# A Nanobody Against a Streptomyces Primase/Polymerase Domain

An arginine in a strand is the natural place to start reading this site. It belongs to the target, a DNA primase/polymerase bifunctional N-terminal domain-containing protein from Streptomyces, shown here as a sequence that may be only one domain of it. The binder is a nanobody, numbered sequentially along its chain.

Target sequence: MLPAAQLASRPLNVKVGADFDIVVLPEEQARKAVDALAHCRPHPIGAAMARRSEWVLFLPPGSGLGAQWPTPARHFDSGTLQVPPLLTVCEEPRWVRLGNTVHGGRAYTAPLVLHPLLPLLG

Starting nanobody, the first template: QVQLVESGGGLVQAGGSLRLSCVVSGSISSIYVMGWYRQAPGKQRELVAAIDNDGNTVYVDSVKGRFTISKDNAKKTVYLQMNSLKPEDTADYFCNLQSYGYRRINVWGQGTQVTVSS

The predicted pose of the binder on its target:
Amino acid sequence: MLPAAQLASRPLNVKVGADFDIVVLPEEQARKAVDALAHCRPHPIGAAMARRSEWVLFLPPGSGLGAQWPTPARHFDSGTLQVPPLLTVCEEPRWVRLGNTVHGGRAYTAPLVLHPLLPLLG
Amino acid sequence: QVQLVESGGGLVQAGGSLRLSCVVSGSISSIYVMGWYRQAPGKQRELVAAIDNDGNTVYVDSVKGRFTISKDNAKKTVYLQMNSLKPEDTADYFCNLQSYGYRRINVWGQGTQVTVSS
Repeated sequence: MLPAAQLASRPLNVKVGADFDIVVLPEEQARKAVDALAHCRPHPIGAAMARRSEWVLFLPPGSGLGAQWPTPARHFDSGTLQVPPLLTVCEEPRWVRLGNTVHGGRAYTAPLVLHPLLPLLG
Repeated sequence: QVQLVESGGGLVQAGGSLRLSCVVSGSISSIYVMGWYRQAPGKQRELVAAIDNDGNTVYVDSVKGRFTISKDNAKKTVYLQMNSLKPEDTADYFCNLQSYGYRRINVWGQGTQVTVSS
């Protein structure tokens, strides 16, 4: 799903909760999470796009885990998300992490790593 | 300021190989996506391949198995190894860098021409 959207010629509207859930966090917190996990292989933070000073992280479906996500992070398992292509003329939204699994990378963010990390970032 | 300089284009016979280089000058964040794009005469610029800071890659179907994008962080360089070249690969090839954060960067290089003869 995500690679097809990245390769598309136009933005695509994709259903949240089917092939993936999302977590939306402020850009600064998202960058701290990426930096804090820089030594992990594969990197636990997967595909991400940025808009309006927030990052949208893509997680496996069902990543609510029965637990509330710590503010300011917000988890969504329903709705529609507009996802940009890699070649875009718009400043937002845009991809900041590709999340490709072809070379052993991680397409989706690991919820069991991200969720407990967020309170520790501040 | 960030600048991209491509090199490595040229004339090659079908079946041949070329390696394109894109050297990044200036200071960039650790959060970026770089890519190679191409534009043939009379056509729209299209994605060829992209790579992010962690080395994750994406390729369009027409180049999978023939082209490889890679990077050398020490040299601040992104490469496109193009094997089994076809006349349909003839185009101007452009390097792009997009980063997001305190500085929102979307920078293109000047391009390098690849011509594949029959």

That arginine is the target's Arg97, and in the starting design the binder's Asp54, in CDR2, forms a salt bridge with it. Nearby, binder residues Ile31 and Val33 pack on the target's Val96, while Tyr100 and Arg104 in CDR3 both engage its Glu92. All structures and outcomes here are computed: they record how a model sees the interface, and nothing was measured in a laboratory.

## CDR2 facing Arg97

Does the substitution aspartate 54 to arginine improve predicted binding to the target?

Result: No, it makes predicted binding far worse. In the template, Asp54 pairs its negative charge with the target's Arg97. The variant has no reliably placed interface, so its new contacts cannot be read. Losing the opposite-charge pair may contribute, but the contacts cannot confirm it. The template stays as it is.

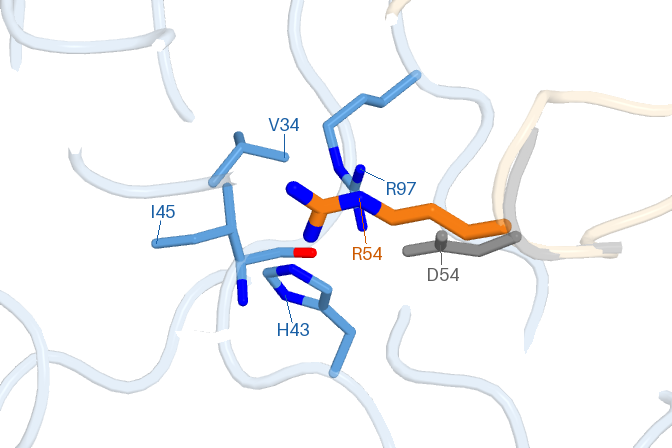
Aspartate 54 to arginine, near the target's Val34, His43, Ile45 and Arg97, with the old side chain gray, the new one orange, the target's residues blue, and the variant laid onto the earlier design's pose. Here and below, any dashes link polar atoms that lie close in one sampled model; only those that persist from model to model count as bonds in the text.

Should aspartate 54 to leucine go into the affinity-maturation round?

Result: No; it is predicted to undermine binding, plainly though less severely than arginine did. Leucine is uncharged and cannot form the salt bridge that Asp54 makes with the target's Arg97. That is a plausible reason, but again no trustworthy pose shows what leucine does instead. The template is unchanged.

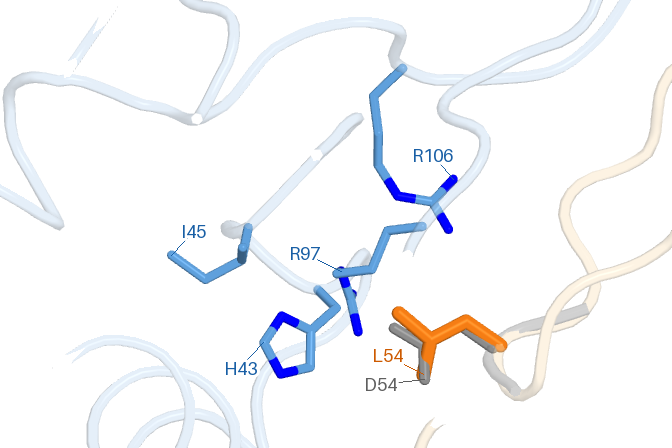
Aspartate 54 to leucine, near the target's His43, Ile45, Arg97 and Arg106.

## CDR3 beside Glu92, and CDR1 on the strands

Does arginine 104 to tyrosine cost us anything in predicted binding?

Result: No real cost; predicted binding holds at about the same level. Arg104, in CDR3, forms a salt bridge with the target's Glu92. Tyr104 gives that up and packs on the target's Glu91 and Arg94, while the binder's Leu47 gains packing on the target's Leu7. The new packing may offset the lost charge pair. With no gain, the template keeps Arg104.

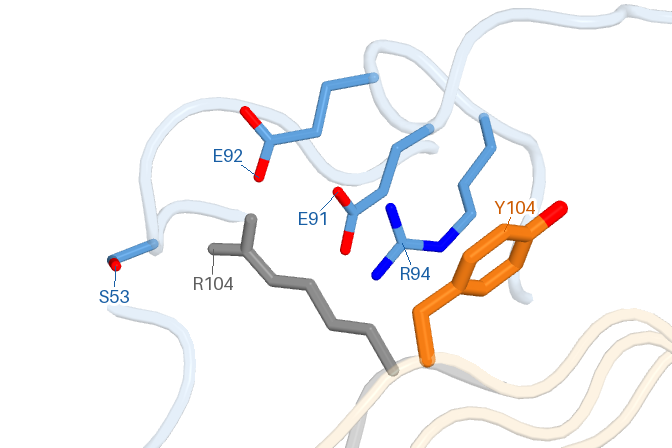
Arginine 104 to tyrosine, near the target's Ser53, Glu91, Glu92 and Arg94.

Does combining serine 30 to threonine, valine 33 to proline and aspartate 54 to glutamate leave predicted binding intact?

Result: No, it is predicted to impair binding. Yet much of the interface survives: Glu54 keeps the salt bridge with the target's Arg97, and Pro33 packs on the target's Trp95, Val96 and Leu98. Position 30 has no steady contact before or after. Ile31 loses its packing on the target's Val96, while Tyr32 gains some there and Tyr100 gains contacts with the target's Arg52. These contacts don't account for the decline, and the three substitutions cannot be separated. The template stands.

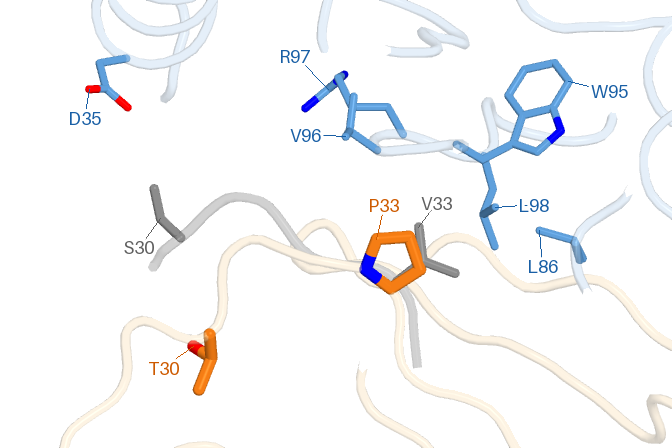
Valine 33 to proline and serine 30 to threonine, near the target's Asp35, Leu86, Trp95, Val96, Arg97 and Leu98.

Is the variant with tyrosine 32 to proline, aspartate 54 to lysine and tyrosine 102 to phenylalanine a poorer predicted binder than the template?

Result: Yes, a far poorer one. Tyr32 only grazes the target's Val96 and Tyr102 has no steady contact, so Asp54, with its salt bridge to the target's Arg97, is the one clear interaction put at risk. Lysine reverses that charge, which may hurt here. No dependable pose emerges, however, and the three changes came together. The template is kept.

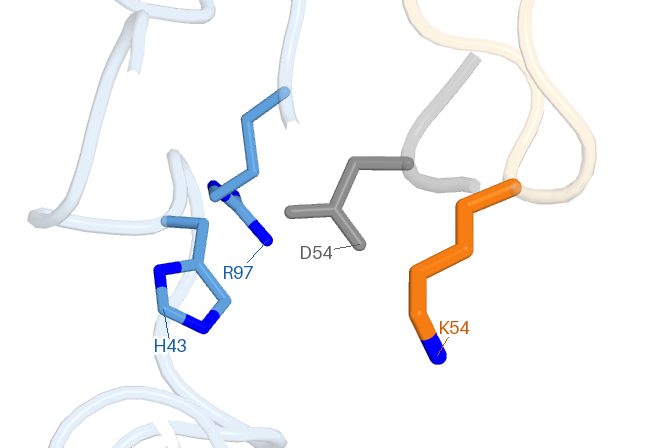
Aspartate 54 to lysine, near the target's His43 and Arg97.

## The CDR2 edge near Pro3, Gln6 and Leu7

Do isoleucine 31 to valine, valine 58 to phenylalanine and arginine 104 to tyrosine together improve predicted binding?

Result: No, they make it far worse. Ile31 packs on the target's Arg31, Trp55 and Val96; Val58 packs on its Leu7, Leu86 and Leu98. The variant's own contacts cannot be read with confidence. Since tyrosine 104 alone is roughly neutral, the trouble more likely involves the other two changes or the combination; phenylalanine's bulk is one possible cause. The template remains.

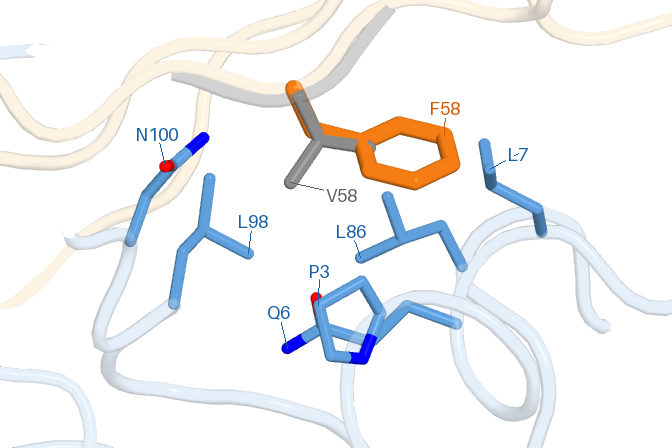
Valine 58 to phenylalanine, near the target's Pro3, Gln6, Leu7, Leu86, Leu98 and Asn100, with the variant laid onto the earlier design's pose.

Should valine 58 to asparagine go into the affinity-maturation round?

Result: Yes; it is predicted to strengthen binding. Valine 58 offers only packing, on the target's Leu7, Leu86 and Leu98. Asn58 keeps Leu7 and adds hydrogen bonds to the target's Gln6 and to the backbone of its Pro3. A polar side chain probably suits this edge because it can answer those polar groups. This is a lone substitution, so the predicted gain belongs to it, and Asn58 enters the template.

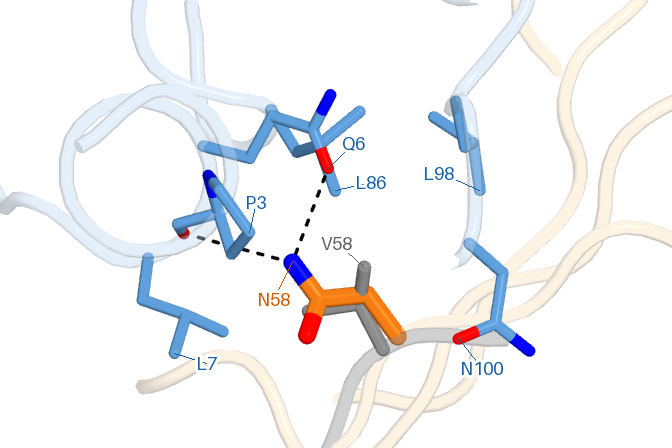
Valine 58 to asparagine, near the target's Pro3, Gln6, Leu7, Leu86, Leu98 and Asn100.

Do tyrosine 59 to methionine, arginine 104 to alanine and asparagine 106 to aspartate cost us anything in predicted binding?

Result: No clear cost; predicted binding is about the same. Position 59 grazes the target's Leu7 either way. Ala104 drops the salt bridge with the target's Glu92, but Asp106 replaces a hydrogen bond to the backbone of the target's Thr88 with a salt bridge to its Arg94. One charge pair may compensate for the other. None of the three is carried forward.

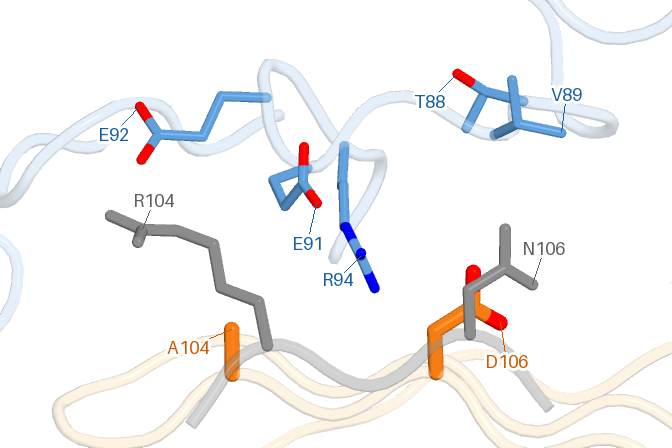
Asparagine 106 to aspartate and arginine 104 to alanine, near the target's Thr88, Val89, Glu91, Glu92 and Arg94.

Do threonine 57 to valine and asparagine 58 to threonine leave predicted binding intact?

Result: No, they are predicted to impair it severely. Val57 finds packing on the target's His103, where Thr57 had only slight contacts. Thr58, though still polar, loses the hydrogen bonds to the target's Pro3 backbone and Gln6. In CDR3, Tyr100 loses its hydrogen bond to the target's Glu92, and the backbone of Ile105 loses one to its Arg94. The lost hydrogen bonds probably matter, but the pair cannot be untangled. Asn58 stays in the template.

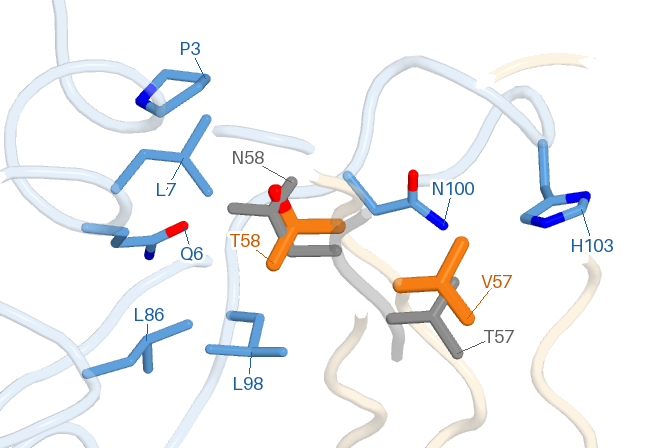
Asparagine 58 to threonine and threonine 57 to valine, near the target's Pro3, Gln6, Leu7, Leu86, Leu98, Asn100 and His103.

## CDR2 and CDR3 across the strands

Is the variant with aspartate 54 to tyrosine, isoleucine 105 to glutamate and asparagine 106 to histidine a poorer predicted binder than the template?

Result: No, an equivalent one. Tyr54 trades the salt bridge with the target's Arg97 for packing on that residue and Val34. The hydrogen bond from position 105 to the target's Arg94 comes from the binder's backbone, so it survives the new side chain. His106 loses the bond to the backbone of the target's Thr88. Tyrosine's packing may balance the losses. The template does not change.

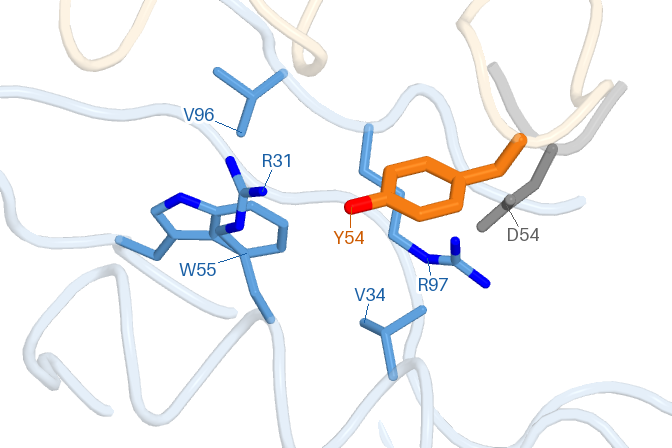
Aspartate 54 to tyrosine, near the target's Arg31, Val34, Trp55, Val96 and Arg97.

Do aspartate 54 to arginine and asparagine 56 to aspartate together improve predicted binding?

Result: Yes, and the pair joins the template. Arg54 sits close to the like-charged Arg97 of the target, yet hydrogen-bonds to the backbone of the target's His43, Ile45 and Arg106 and packs on His43. Asp56 replaces slight contacts with a hydrogen bond to the backbone of the target's Gly99. Elsewhere, Ile31 gains packing on the target's Val34, while Gln98 loses a bond to the backbone of its Leu86. The new hydrogen bonds probably outweigh the charge clash. Arginine 54 fared badly in the starting design, so its value seems to depend on context, and this trial cannot divide the credit.

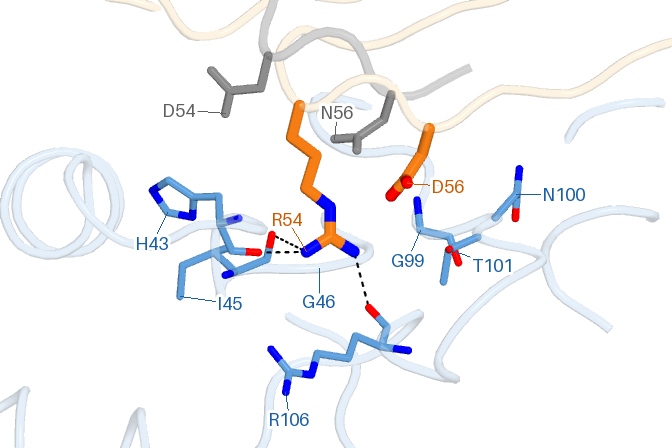
Aspartate 54 to arginine and asparagine 56 to aspartate, near the target's His43, Ile45, Gly46, Gly99, Asn100, Thr101 and Arg106.

Should tyrosine 32 to leucine and tyrosine 100 to glutamate go into the affinity-maturation round?

Result: No; together they are predicted to undermine binding badly. Tyr100 packs on the target's Ala50, Arg94 and Val96, whereas Glu100 holds no steady contact. Position 32 contributes little before or after. Ile31 also loses the target's Val34, and the backbone of Gly101 loses its hydrogen bond to the target's Arg31. Losing the large aromatic surface at 100 is the likelier cause, though not an isolated one. Both tyrosines stay.

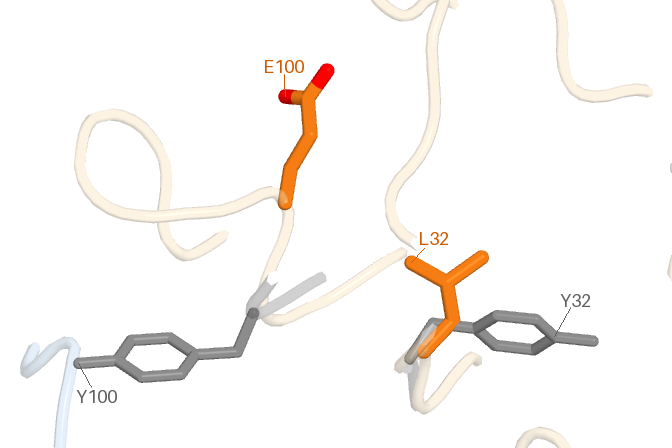
Tyrosine 100 to glutamate and tyrosine 32 to leucine, with the old binder laid onto the new pose and no target residue close enough to be drawn.

## The hydrophobic strand and Glu91

Do valine 33 to isoleucine, asparagine 53 to alanine and glutamine 98 to lysine cost us anything in predicted binding?

Result: No, the set is predicted to gain binding, and all three enter the template. Ile33 keeps the target's Val96 and Leu98 and adds packing on its Leu86 and Trp95. Lys98 exchanges slight contacts for packing on the target's Glu91, which Asn106 now also hydrogen-bonds. Ala53 gives up a hydrogen bond to the target's Arg97. Greater hydrophobic contact at 33 and opposite charge at 98 may outweigh that loss, but the shares are unknown.

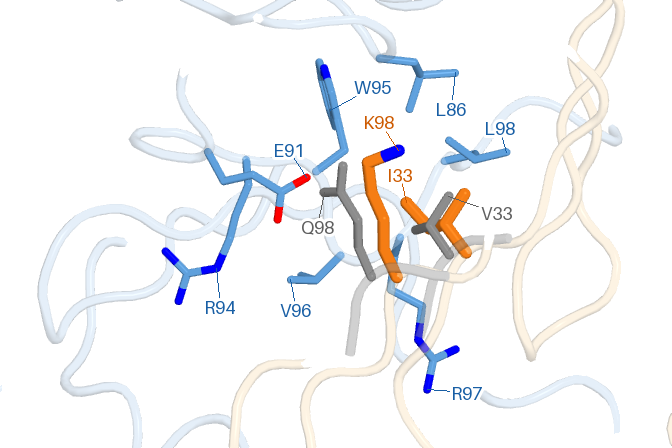
Valine 33 to isoleucine and glutamine 98 to lysine, near the target's Leu86, Glu91, Arg94, Trp95, Val96, Arg97 and Leu98.

Do lysine 98 to proline and arginine 104 to serine leave predicted binding intact?

Result: No, they are predicted to impair it severely. Pro98 loses the packing on the target's Glu91, and Ser104 loses the salt bridge with its Glu92. Arg54 also loses its bond to the backbone of the target's Arg106. Removing two positive charges beside two glutamates is a plausible cause. Position 104 tolerated tyrosine alone, so loss of Arg104 by itself may not explain the fall. The template keeps Lys98 and Arg104.

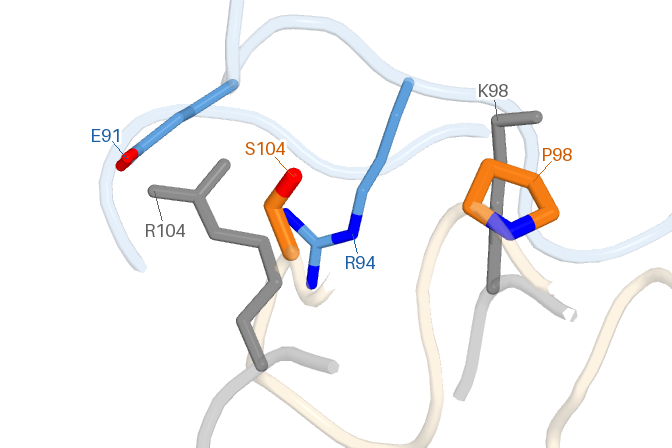
Arginine 104 to serine and lysine 98 to proline, near the target's Glu91 and Arg94, with the old binder laid onto the new pose.

## CDR2 along Leu98, Gly99 and His43

Is the aspartate 52 to isoleucine variant a poorer predicted binder than the template?

Result: Yes, far poorer. Asp52 packs on the target's Leu98 and hydrogen-bonds to its backbone. Isoleucine's side chain cannot form that bond, which probably hurts, although the variant yields no pose firm enough to inspect. Asp52 stays.

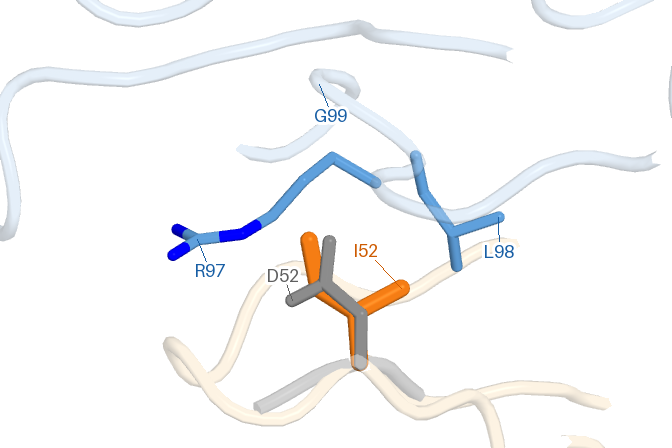
Aspartate 52 to isoleucine, near the target's Arg97, Leu98 and Gly99, with the variant laid onto the earlier design's pose.

Does arginine 54 to aspartate improve predicted binding?

Result: No, it makes predicted binding worse. Asp54 regains the salt bridge with the target's Arg97, but the hydrogen bonds to the backbone of its His43 and Arg106 disappear, along with the packing on His43. In this template, those contacts seem worth more than the charge pair. This single change supports Arg54 in its present surroundings, and the template retains it.

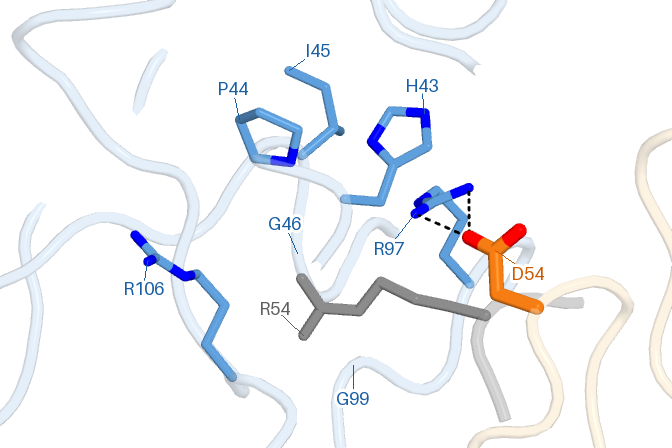
Arginine 54 to aspartate, near the target's His43, Pro44, Ile45, Gly46, Arg97, Gly99 and Arg106.

Should arginine 54 to glutamate and aspartate 56 to tyrosine go into the affinity-maturation round?

Result: No; the pair is predicted to weaken binding. Glu54 still packs on the target's His43 but loses the backbone hydrogen bonds. Tyr56 packs on the target's Gly99 and Arg106, giving up Asp56's hydrogen bonds to the Gly99 backbone and to Thr101. Tyr100 gains one to the backbone of the target's Trp95. The lost hydrogen bonds are the likelier reason, shared between two positions. The template holds.

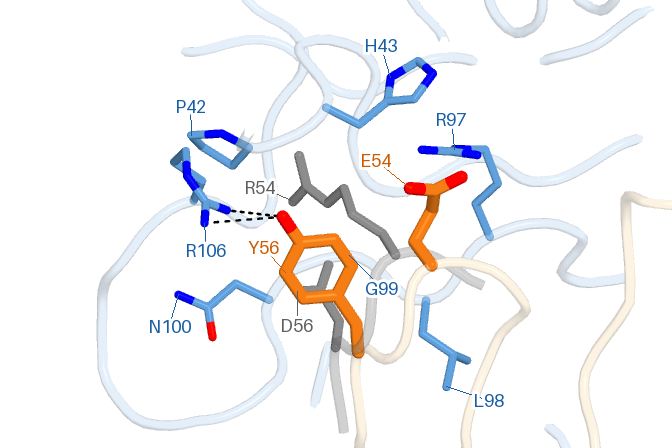
Arginine 54 to glutamate and aspartate 56 to tyrosine, near the target's Pro42, His43, Arg97, Leu98, Gly99, Asn100 and Arg106.

## Glu91 and the surroundings of Arg31

Does asparagine 106 to arginine cost us anything in predicted binding?

Result: No cost, and no gain; predicted binding is about the same. Asn106 packs on the target's Glu91 and hydrogen-bonds to it. Arg106 of the binder keeps only the packing, though its positive charge suits a glutamate and may compensate. Asn106 remains in the template.

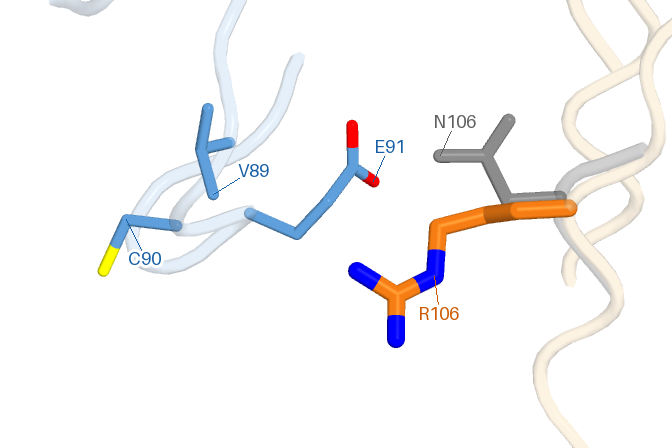
Asparagine 106 to arginine, near the target's Val89, Cys90 and Glu91.

Do isoleucine 31 to arginine and asparagine 106 to leucine leave predicted binding intact?

Result: No, they are predicted to impair it severely. Ile31 packs on the target's Arg31, Val34, Trp55 and Val96. The binder's new Arg31 gains a salt bridge with the target's Asp35 but lies close to the target's like-charged Arg31 and loses the other three packing partners. Leu106 loses all steady contact with the target's Glu91. Placing charge where a hydrophobic residue packed is a plausible cause, though the two changes are not separated. The template is unchanged.

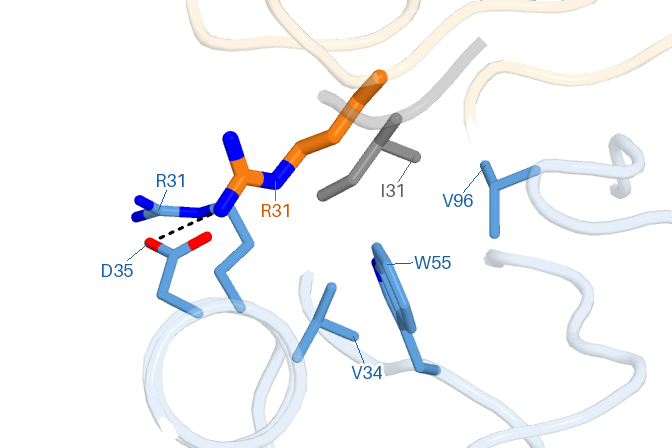
Isoleucine 31 to arginine, near the target's Arg31, Val34, Asp35, Trp55 and Val96.

## What this target wants from a binder

The best design is the template that came out of the valine 33, asparagine 53 and glutamine 98 trial. It is predicted to bind far better than the starting nanobody.

Final nanobody: QVQLVESGGGLVQAGGSLRLSCVVSGSISSIYIMGWYRQAPGKQRELVAAIDARGDTNYVDSVKGRFTISKDNAKKTVYLQMNSLKPEDTADYFCNLKSYGYRRINVWGQGTQVTVSS

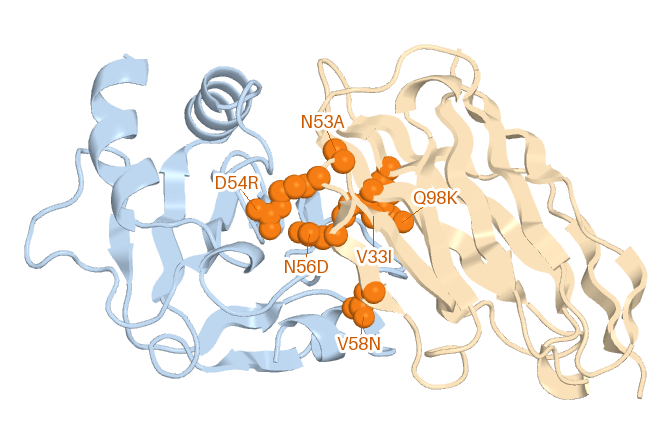
The whole final complex, with the target pale blue, the binder pale orange, and the side chains that differ from the start as orange spheres.

The predictions favor a hydrophobic center, with isoleucine at 31 and 33 against the target's Val96 and its neighbors. They also favor an aromatic residue at 100. These lessons rest on combined changes, so they are tentative.

The firmest lessons concern CDR2, where single substitutions support asparagine at 58 for the target's Pro3 and Gln6, and aspartate at 52 for the backbone of its Leu98. Arginine at 54 is favored for reaching the backbone around His43, but only in the later context; in the starting design it is predicted to be harmful. Aspartate at 56 looks useful beside Gly99, without separate proof.

Near the target's Glu91 and Glu92, a positive residue at 98 looks helpful. Positions 104 and 106 appear more forgiving, since several replacements there are predicted to be neutral. The predictions advise against removing the positive charges at 98 and 104 together, putting charge at 31, or giving up CDR2's hydrogen bonds for packing alone. A salt bridge with the target's Arg97 is not enough by itself: restoring it at the expense of other contacts is predicted to weaken the design.